# A nanobody against the bacterial ATP synthase epsilon chain

Our starting design was a nanobody modelled against the epsilon chain of bacterial ATP synthase, lying across a set of the target's strands and a neighbouring loop. Every structure and outcome here was predicted by computer, and none was checked by experiment.

The target: MAENQTKLHCVVVTPEKALVDQASDSLVIPLFDGEMGILPNRAALVSKLGFGCLRIRNGSTDSFFFIEGGTVQISKNIVTLLTPRATELAALDVTSAKALIESNLEGKTANERSKLKERARAIVRASSKLNRK

The starting nanobody: QVQLVETGGGLVQPGGSLRLSCTASGFTVREYWMNWVRQAPGKGLEWLSSITRKIGYTTYADSVKGRFTISRDNAKNTLYLQMNSLQPDDTAVYFCARIDVRPGEGVGRYWGQGTQVTVSS

Computed backbone of the complex, before any changes:
């Protein structure tokens, strides 16, 4: 069977390495202001990433990565995320994130507390994707 | 041949400013996703800022947002990093980087030799 399938290519780059370089049927990316679904042949896009979950769907397989900000560029079905850090979702320390949300974070400035809790809440939200069926 | 040469590093006191330059040869800076990255002594690489090809959309790591500004001068084929309010934690070797993404062929990353920035009283 010869089927021509248009696919996205998802690339996740950190300063040290290209963490992800794979084909996909669709993506969900974590923009700074919300999640965005990506299908092949969409218009070009450049935007800021937030804390959140990248879902890479290819066939019947989903892969999940927690993204810690950066930049996304979409052009000609190539979706490149340049991020300071990306972690496989299963490796997140959800217990510590939940504890941090409840902490008063003594000694931190208001800005530092806000960012730490924003990241922690994003980890908790992202972790729920692994519990779905 | 692709070459990137960083200049403008040096010794500066806390609170000071420096402007780094990255002169490119073998390619046109405007046509590529260009980045600044640093490596502090004994540490891994840290992405700082990027400017996208053509449109020039800029992004910054939280650690430098508001203090550093990436720009380019297409006539001089040069990328810049203006660094203000420097602190000792900014001490590092600074590199400019060109990132090429070629599906299925991996990620091409081209680096300069780097320029040393030292922030110390």
């Amino acid at each position: 069977m010869a089927e021509n399938q248009t696919k996205l290519h998802c690339v996740v780059v950190t300063p040290e390495k290209a963490l992800v370089d794979q084909a996909s049927d669709s993506l969900v990316i974590p923009l700074f202001d919300g999640e965005m679904g990506i299908l092949p042949n969409r218009a070009a896009l450049v935007s800021k990433l937030g804390f959140g979950c990248l879902r890479i769907r290819n066939g019947s397989t989903d892969s999940f990565f927690f993204i810690e900000g950066g930049t996304v560029q979409i052009s000609k079905n190539i979706v490149t995320l340049l991020t300071p850090r990306a972690t496989e979702l299963a490796a997140l320390d959800v217990t510590s994130a939940k504890a941090l949300i409840e902490s008063n974070l003594e000694g931190k400035t208001a800005n530092e507390r806000s960012k730490l809790k924003e990241r922690a809440r994003a980890i908790v939200r992202a972790s729920s994707k692994l519990n779905r069926k | 041949q692709v070459q990137l040469v960083e200049t403008g590093g040096g010794l500066v006191q806390p609170g000071g400013s420096l402007r780094l330059s990255c002169t490119a040869s073998g390619f046109t800076v405007r046509e590529y996703w260009m980045n600044w990255v640093r490596q502090a002594p004994g540490k891994g690489l840290e992405w700082l800022s990027s400017i996208t090809r053509k449109i020039g959309y800029t992004t910054y790591a939280d650690s430098v947002k508001g203090r550093f500004t990436i720009s380019r001068d297409n006539a001089k084929n040069t990328l810049y990093l203006q660094m203000n309010s420097l602190q000792p934690d900014d001490t590092a070797v600074y590199f400019c980087a060109r990132i090429d993404v070629r599906p299925g062929e991996g990620v091409g990353r081209y680096w300069g030799q780097g320029t040393q920035v030292t922030v110390s009283s």

Numbering ran sequentially along each chain, without an antibody scheme. The binder's Trp33, in CDR1, rested on the target's Thr71, Gln73, Thr80 and Leu82. CDR2 covered the target's Val46, CDR3 stretched from its His9 and Ile78 to its loop at Pro15, and framework residues Leu45 and Trp47 met that same loop. Each variant was made from the best design so far, which we'll call the reference, and compared with it.

## Tyrosine 57 to phenylalanine

This CDR2 change was predicted to tighten binding, and the variant became the reference. Tyrosine had lain against the target's Val46 and Ser47; phenylalanine kept both and also reached Thr71. Losing the hydroxyl may have let the ring settle more closely.

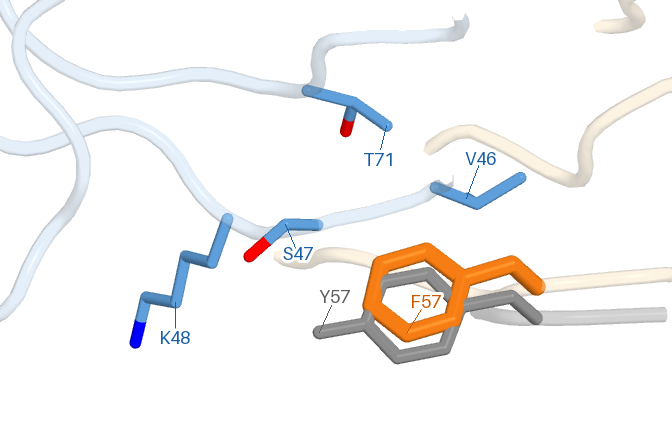
Tyrosine 57 to phenylalanine, with the old side chain gray, the new one orange, and the target's Val46, Ser47, Lys48 and Thr71 blue. Dashes in these pictures mark polar contacts in a single prediction; the text goes by what most predictions agree on, which may be fewer bonds.

## Glycine 104 to asparagine

Here, in CDR3, the variant was predicted to bind more weakly, so glycine stayed. Glycine had only grazed the target's His9, and asparagine merely brushed His9 and Asp21. Those contacts explained little; perhaps the loop needed glycine's backbone freedom.

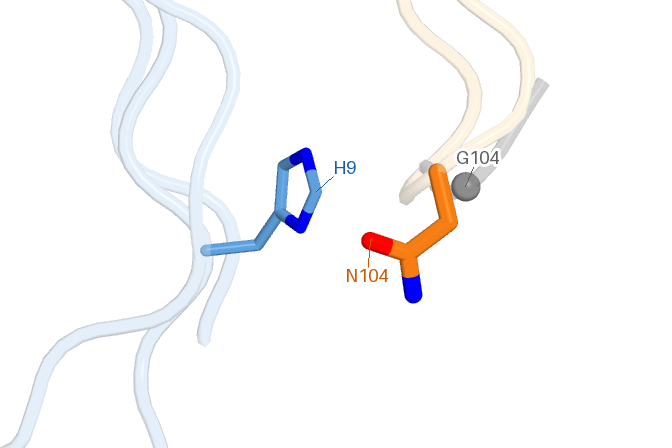
Glycine 104 to asparagine, beside the target's His9.

## Asparagine 35 to aspartate

This CDR1 change was predicted to destabilize the complex and was dropped. Either residue scarcely reached the target's Leu82, but a charge near that hydrophobic side chain may have been costly. Elsewhere, the binder's Gly104 gained backbone hydrogen bonds, while its Leu45 and Arg109 lost contacts with the target's Glu16.

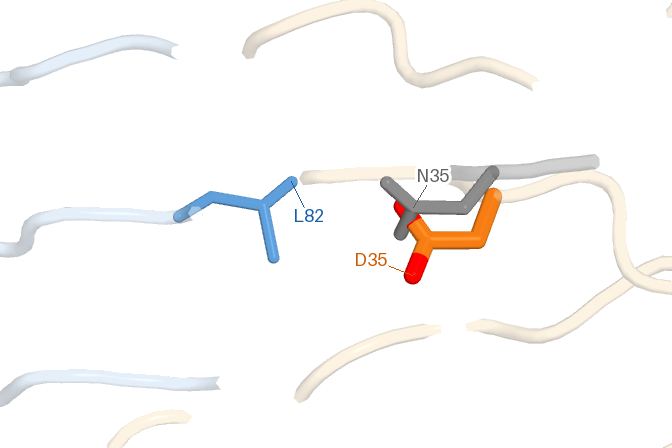
Asparagine 35 to aspartate, near the target's Leu82.

## Threonine 52 to isoleucine, phenylalanine 57 to leucine, arginine 109 to tryptophan

Together, these CDR2 and CDR3 changes were predicted to make binding far worse, and the reference stood. Thr52 had made only glancing contact, Phe57 had covered the target's Val46, and Arg109 had hydrogen-bonded to the target's backbone at Pro15 and Glu16. The variant could not be placed reliably, and no single change could be blamed.

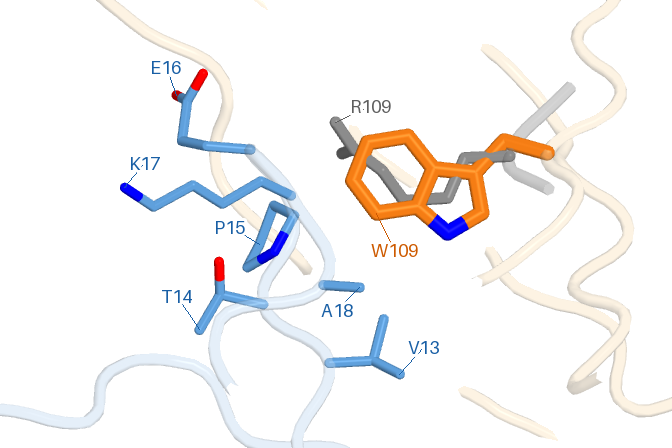
Arginine 109 to tryptophan, with the target's Val13 through Ala18.

## Proline 103 to arginine, glycine 104 to arginine

With adjacent arginines in CDR3, the nanobody was predicted to bind far more weakly, and neither was kept. Pro103 had sat against the target's His9 and Ile78, with Gly104 alongside. No dependable pose emerged, so we could only infer that long, charged side chains disturbed this turn.

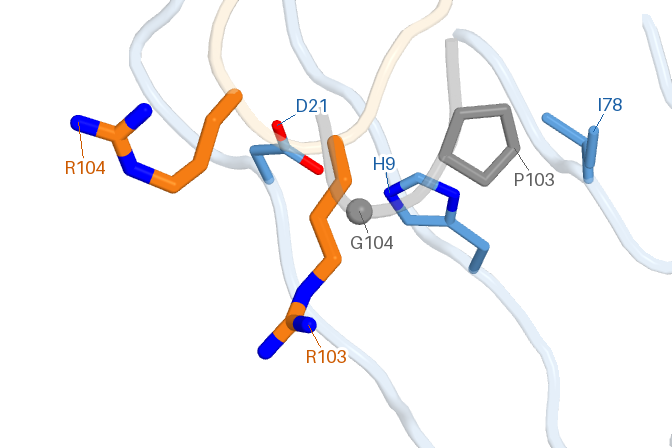
Proline 103 and glycine 104 each to arginine, with the target's His9, Asp21 and Ile78.

## Proline 103 to threonine

This change alone was predicted to destabilize the complex greatly, so proline remained. Where proline had met the target's His9 and Ile78, the variant gave no trustworthy arrangement to inspect. Proline's ring restricts the backbone and offers a compact nonpolar surface, and either could have mattered.

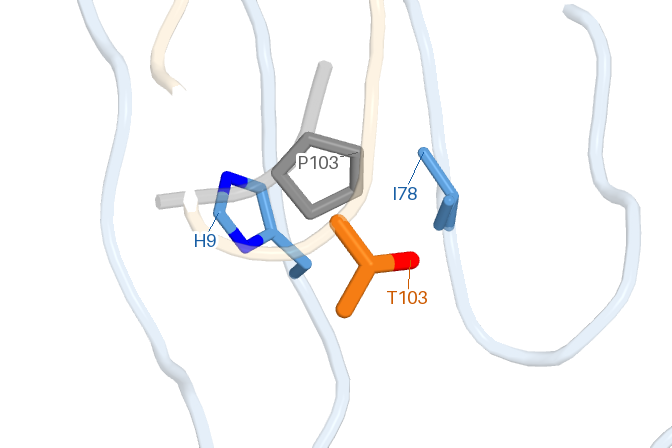
Proline 103 to threonine, with the target's His9 and Ile78.

## Tryptophan 33 to leucine, arginine 109 to tryptophan

Far weaker binding was predicted for this pair, which was discarded. Its position on the target was uncertain. Leucine probably could not span the target's strands from Thr71 to Leu82 as Trp33 had, but Arg109's hydrogen-bonding side chain was removed at the same time.

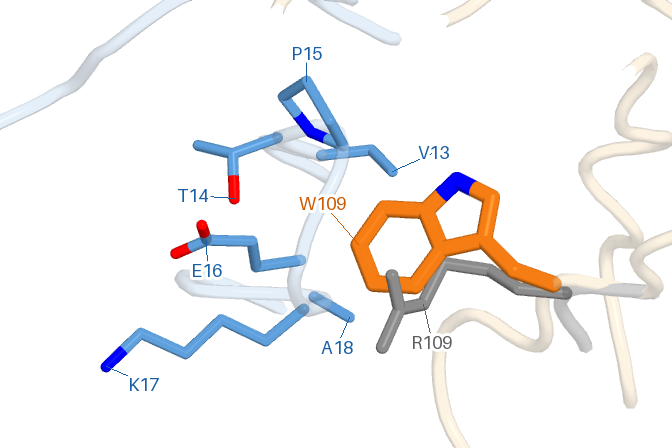
Arginine 109 to tryptophan, with the variant laid onto the reference's pose beside the target's Val13 through Ala18.

## Threonine 52 to isoleucine, glycine 108 to lysine, arginine 109 to tryptophan

This variant was predicted to bind far more tightly and became the reference. Ile52 pressed against the target's Val46 and Thr71, which threonine had only skimmed. Trp109 traded arginine's hydrogen bonds for contact with the target's Pro15 and Leu82. Position 108, also in CDR3, made no lasting contact before or after.

Covering nonpolar surface plausibly drove the gain. Notice, though, that Ile52 and Trp109 had fared badly alongside Leu57. That earlier leucine may have hurt, Lys108 may have helped indirectly, or both.

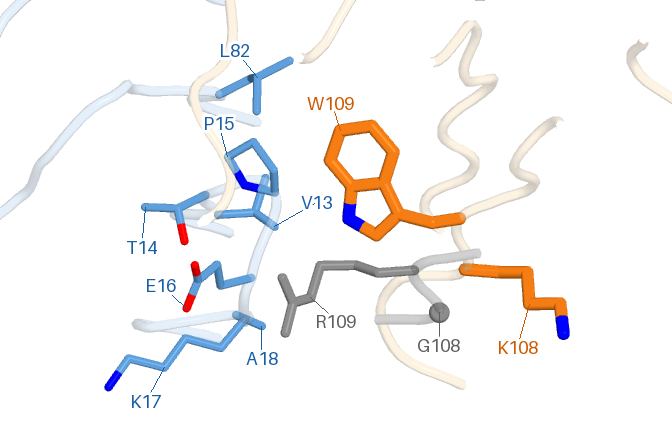
Arginine 109 to tryptophan and glycine 108 to lysine, with the target's Val13 through Ala18 and Leu82.

## Arginine 53 to glycine, isoleucine 99 to leucine

These changes were predicted to stabilize the complex, and both entered the reference. In CDR2, Arg53 had hardly touched the target's Gln73, and glycine made no consistent contact. In CDR3, residue 99 shifted from the target's Val13 to its Leu82, while the binder's Trp109 picked up Val13. The hydrophobic side chains may have fitted together better, though neither change was tested alone.

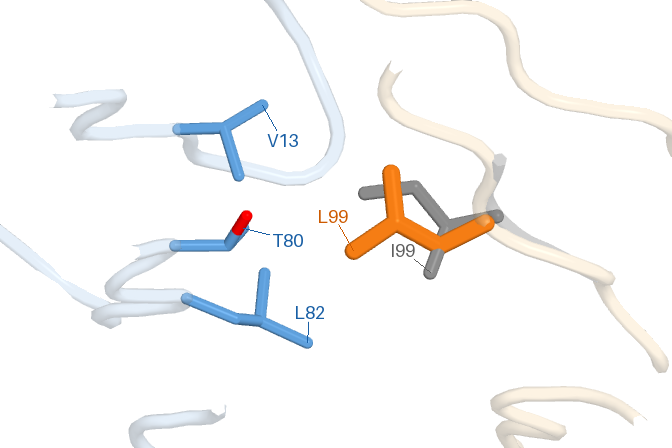
Isoleucine 99 to leucine, with the target's Val13, Thr80 and Leu82.

## Isoleucine 52 to serine, tryptophan 109 to arginine

The prediction was for much worse binding, so the reference held. Serine only brushed the target's Val46. Arginine hydrogen-bonded to the target's backbone at Thr14 and Pro15 but gave up Val13 and Leu82, and the binder's Val37 and Trp47 lost Pro15. Polar bonds apparently did not repay the lost nonpolar contact.

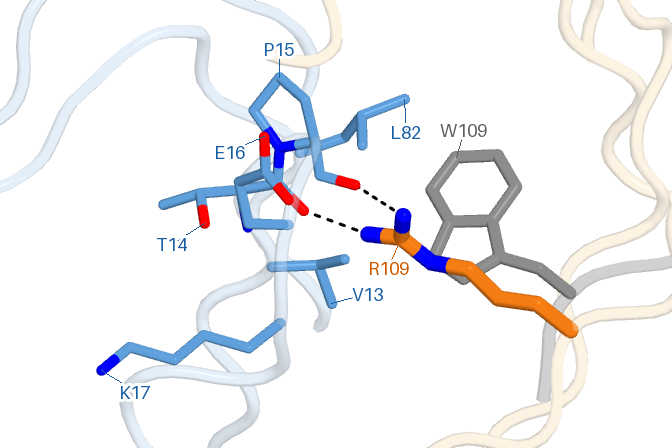
Tryptophan 109 to arginine, with the target's Val13 through Lys17 and Leu82.

## Tryptophan 33 to leucine, phenylalanine 57 to isoleucine, proline 103 to leucine

Altered in every CDR, this variant was predicted to bind far more weakly and was set aside. Of tryptophan's broad footprint, Leu33 retained only the target's Leu82, while Ile57 held its Val46 but lost Ser47 and Lys48. Leu103 reached the target's His9 as well as Ile78. Losing the aromatic rings was a plausible cause, as was losing proline's rigidity.

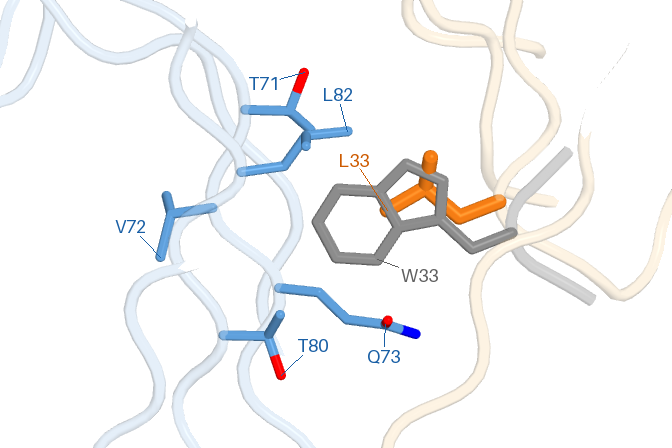
Tryptophan 33 to leucine, with the target's Thr71, Val72, Gln73, Thr80 and Leu82.

## Isoleucine 52 to threonine, glycine 106 to threonine, tryptophan 109 to tyrosine

This combination was predicted to destabilize the complex markedly and was not kept. Thr52 had little hold on the target's Val46, and CDR3's residue 106 lost its faint touch on the target's Asp21. Tyr109 kept the target's Val13 and Pro15 and hydrogen-bonded to its Thr14 backbone, but missed Leu82. The smaller ring may have contributed to the loss.

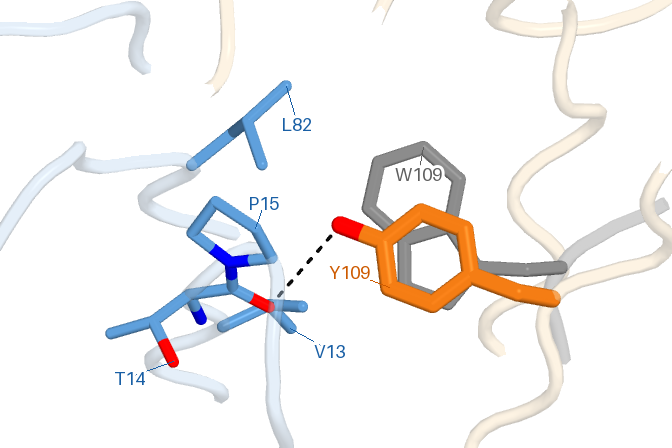
Tryptophan 109 to tyrosine, with the target's Val13, Thr14, Pro15 and Leu82.

## Phenylalanine 57 to asparagine, threonine 59 to glutamine, proline 103 to valine

This variant was predicted to bind worse, leaving the reference in place. Asn57 touched only the target's Val46, and nearby Gln59 lost threonine's hydrogen bond to the target's Thr71. Val103 met the target's His9 and Ile78, so the lost contacts pointed toward CDR2, without clearing the proline change.

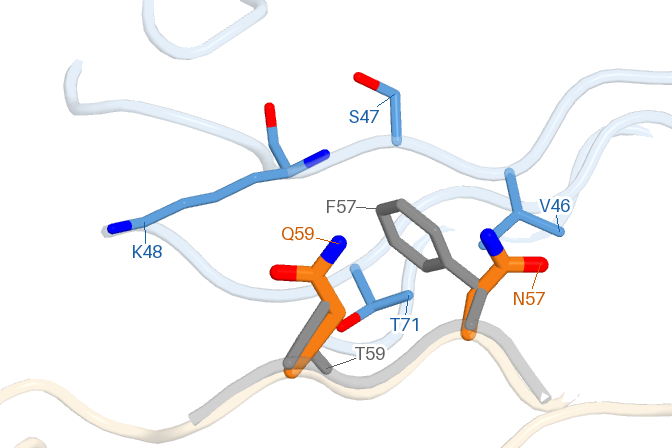
Threonine 59 to glutamine and phenylalanine 57 to asparagine, with the target's Val46, Ser47, Lys48 and Thr71.

## Valine 101 to leucine, proline 103 to tyrosine

Enlarging these CDR3 residues was predicted to weaken binding greatly, and neither change survived. Leu101 kept valine's contacts with the target's Val11 and Thr80, whereas Tyr103 lost the target's Ile78 and found no steady partner. CDR2 also lost its packing against the target's Lys48. Given the earlier results, position 103 was the likelier cause.

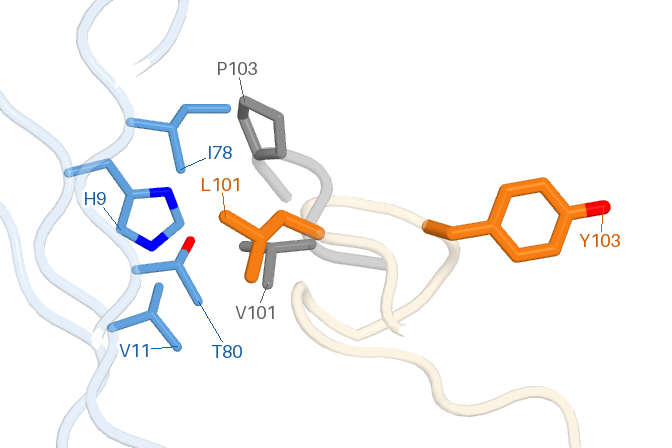
Valine 101 to leucine and proline 103 to tyrosine, with the target's His9, Val11, Ile78 and Thr80.

## Asparagine 35 to tyrosine, phenylalanine 57 to leucine

The nanobody carrying this pair was predicted to bind far worse, so the reference stayed. Asn35 had lain just within reach of the target's Leu82, and Phe57 along its Val46 through Lys48. With no reliable pose for the variant, crowding by tyrosine and loss of the ring at 57 remained guesses.

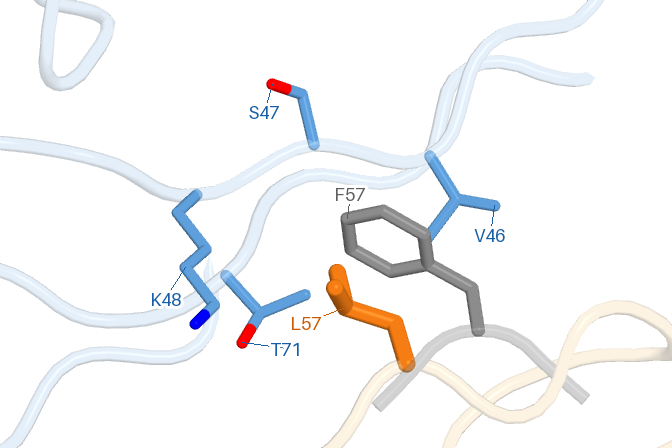
Phenylalanine 57 to leucine, with the target's Val46, Ser47, Lys48 and Thr71.

## The best design and what the predictions favored

The best design was the variant that introduced Gly53 and Leu99, having inherited Ile52, Phe57, Lys108 and Trp109. It was predicted to bind far more tightly than the start, with a confidently modelled interface.

Its sequence: QVQLVETGGGLVQPGGSLRLSCTASGFTVREYWMNWVRQAPGKGLEWLSSIIGKIGFTTYADSVKGRFTISRDNAKNTLYLQMNSLQPDDTAVYFCARLDVRPGEGVKWYWGQGTQVTVSS

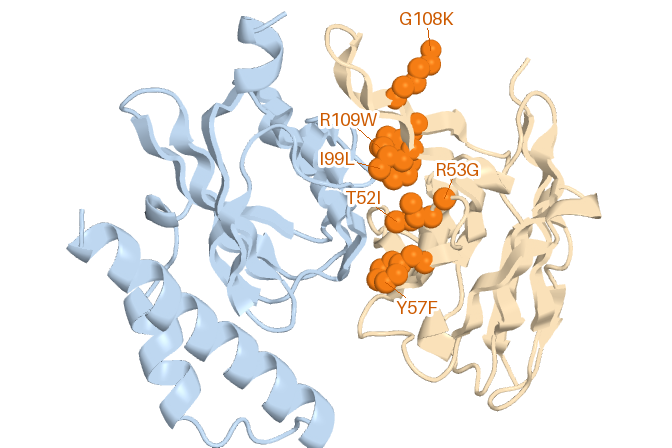
The whole final complex, with the target pale blue, the binder pale orange, and side chains that differ from the start as orange spheres.

So what did this target want? The predictions favored broad aromatic side chains: Trp33 across the target's strands around Thr71 and Leu82, Phe57 along its Val46 through Lys48, and Trp109 over its Val13, Pro15 and Leu82. Smaller hydrophobic binder residues, Ile52, Leu99, Val101 and Val107, filled in around them, and Thr59 supplied a hydrogen bond. The framework's Val37, Leu45 and Trp47 surrounded the target's Pro15.

The predictions also favored keeping the binder's Pro103, Gly104 and neutral Asn35. They went against smaller side chains at 33 and 57, polar ones at 52, and trading nonpolar coverage for hydrogen bonds at 109, although those lessons came from combined changes and were less certain for any one position.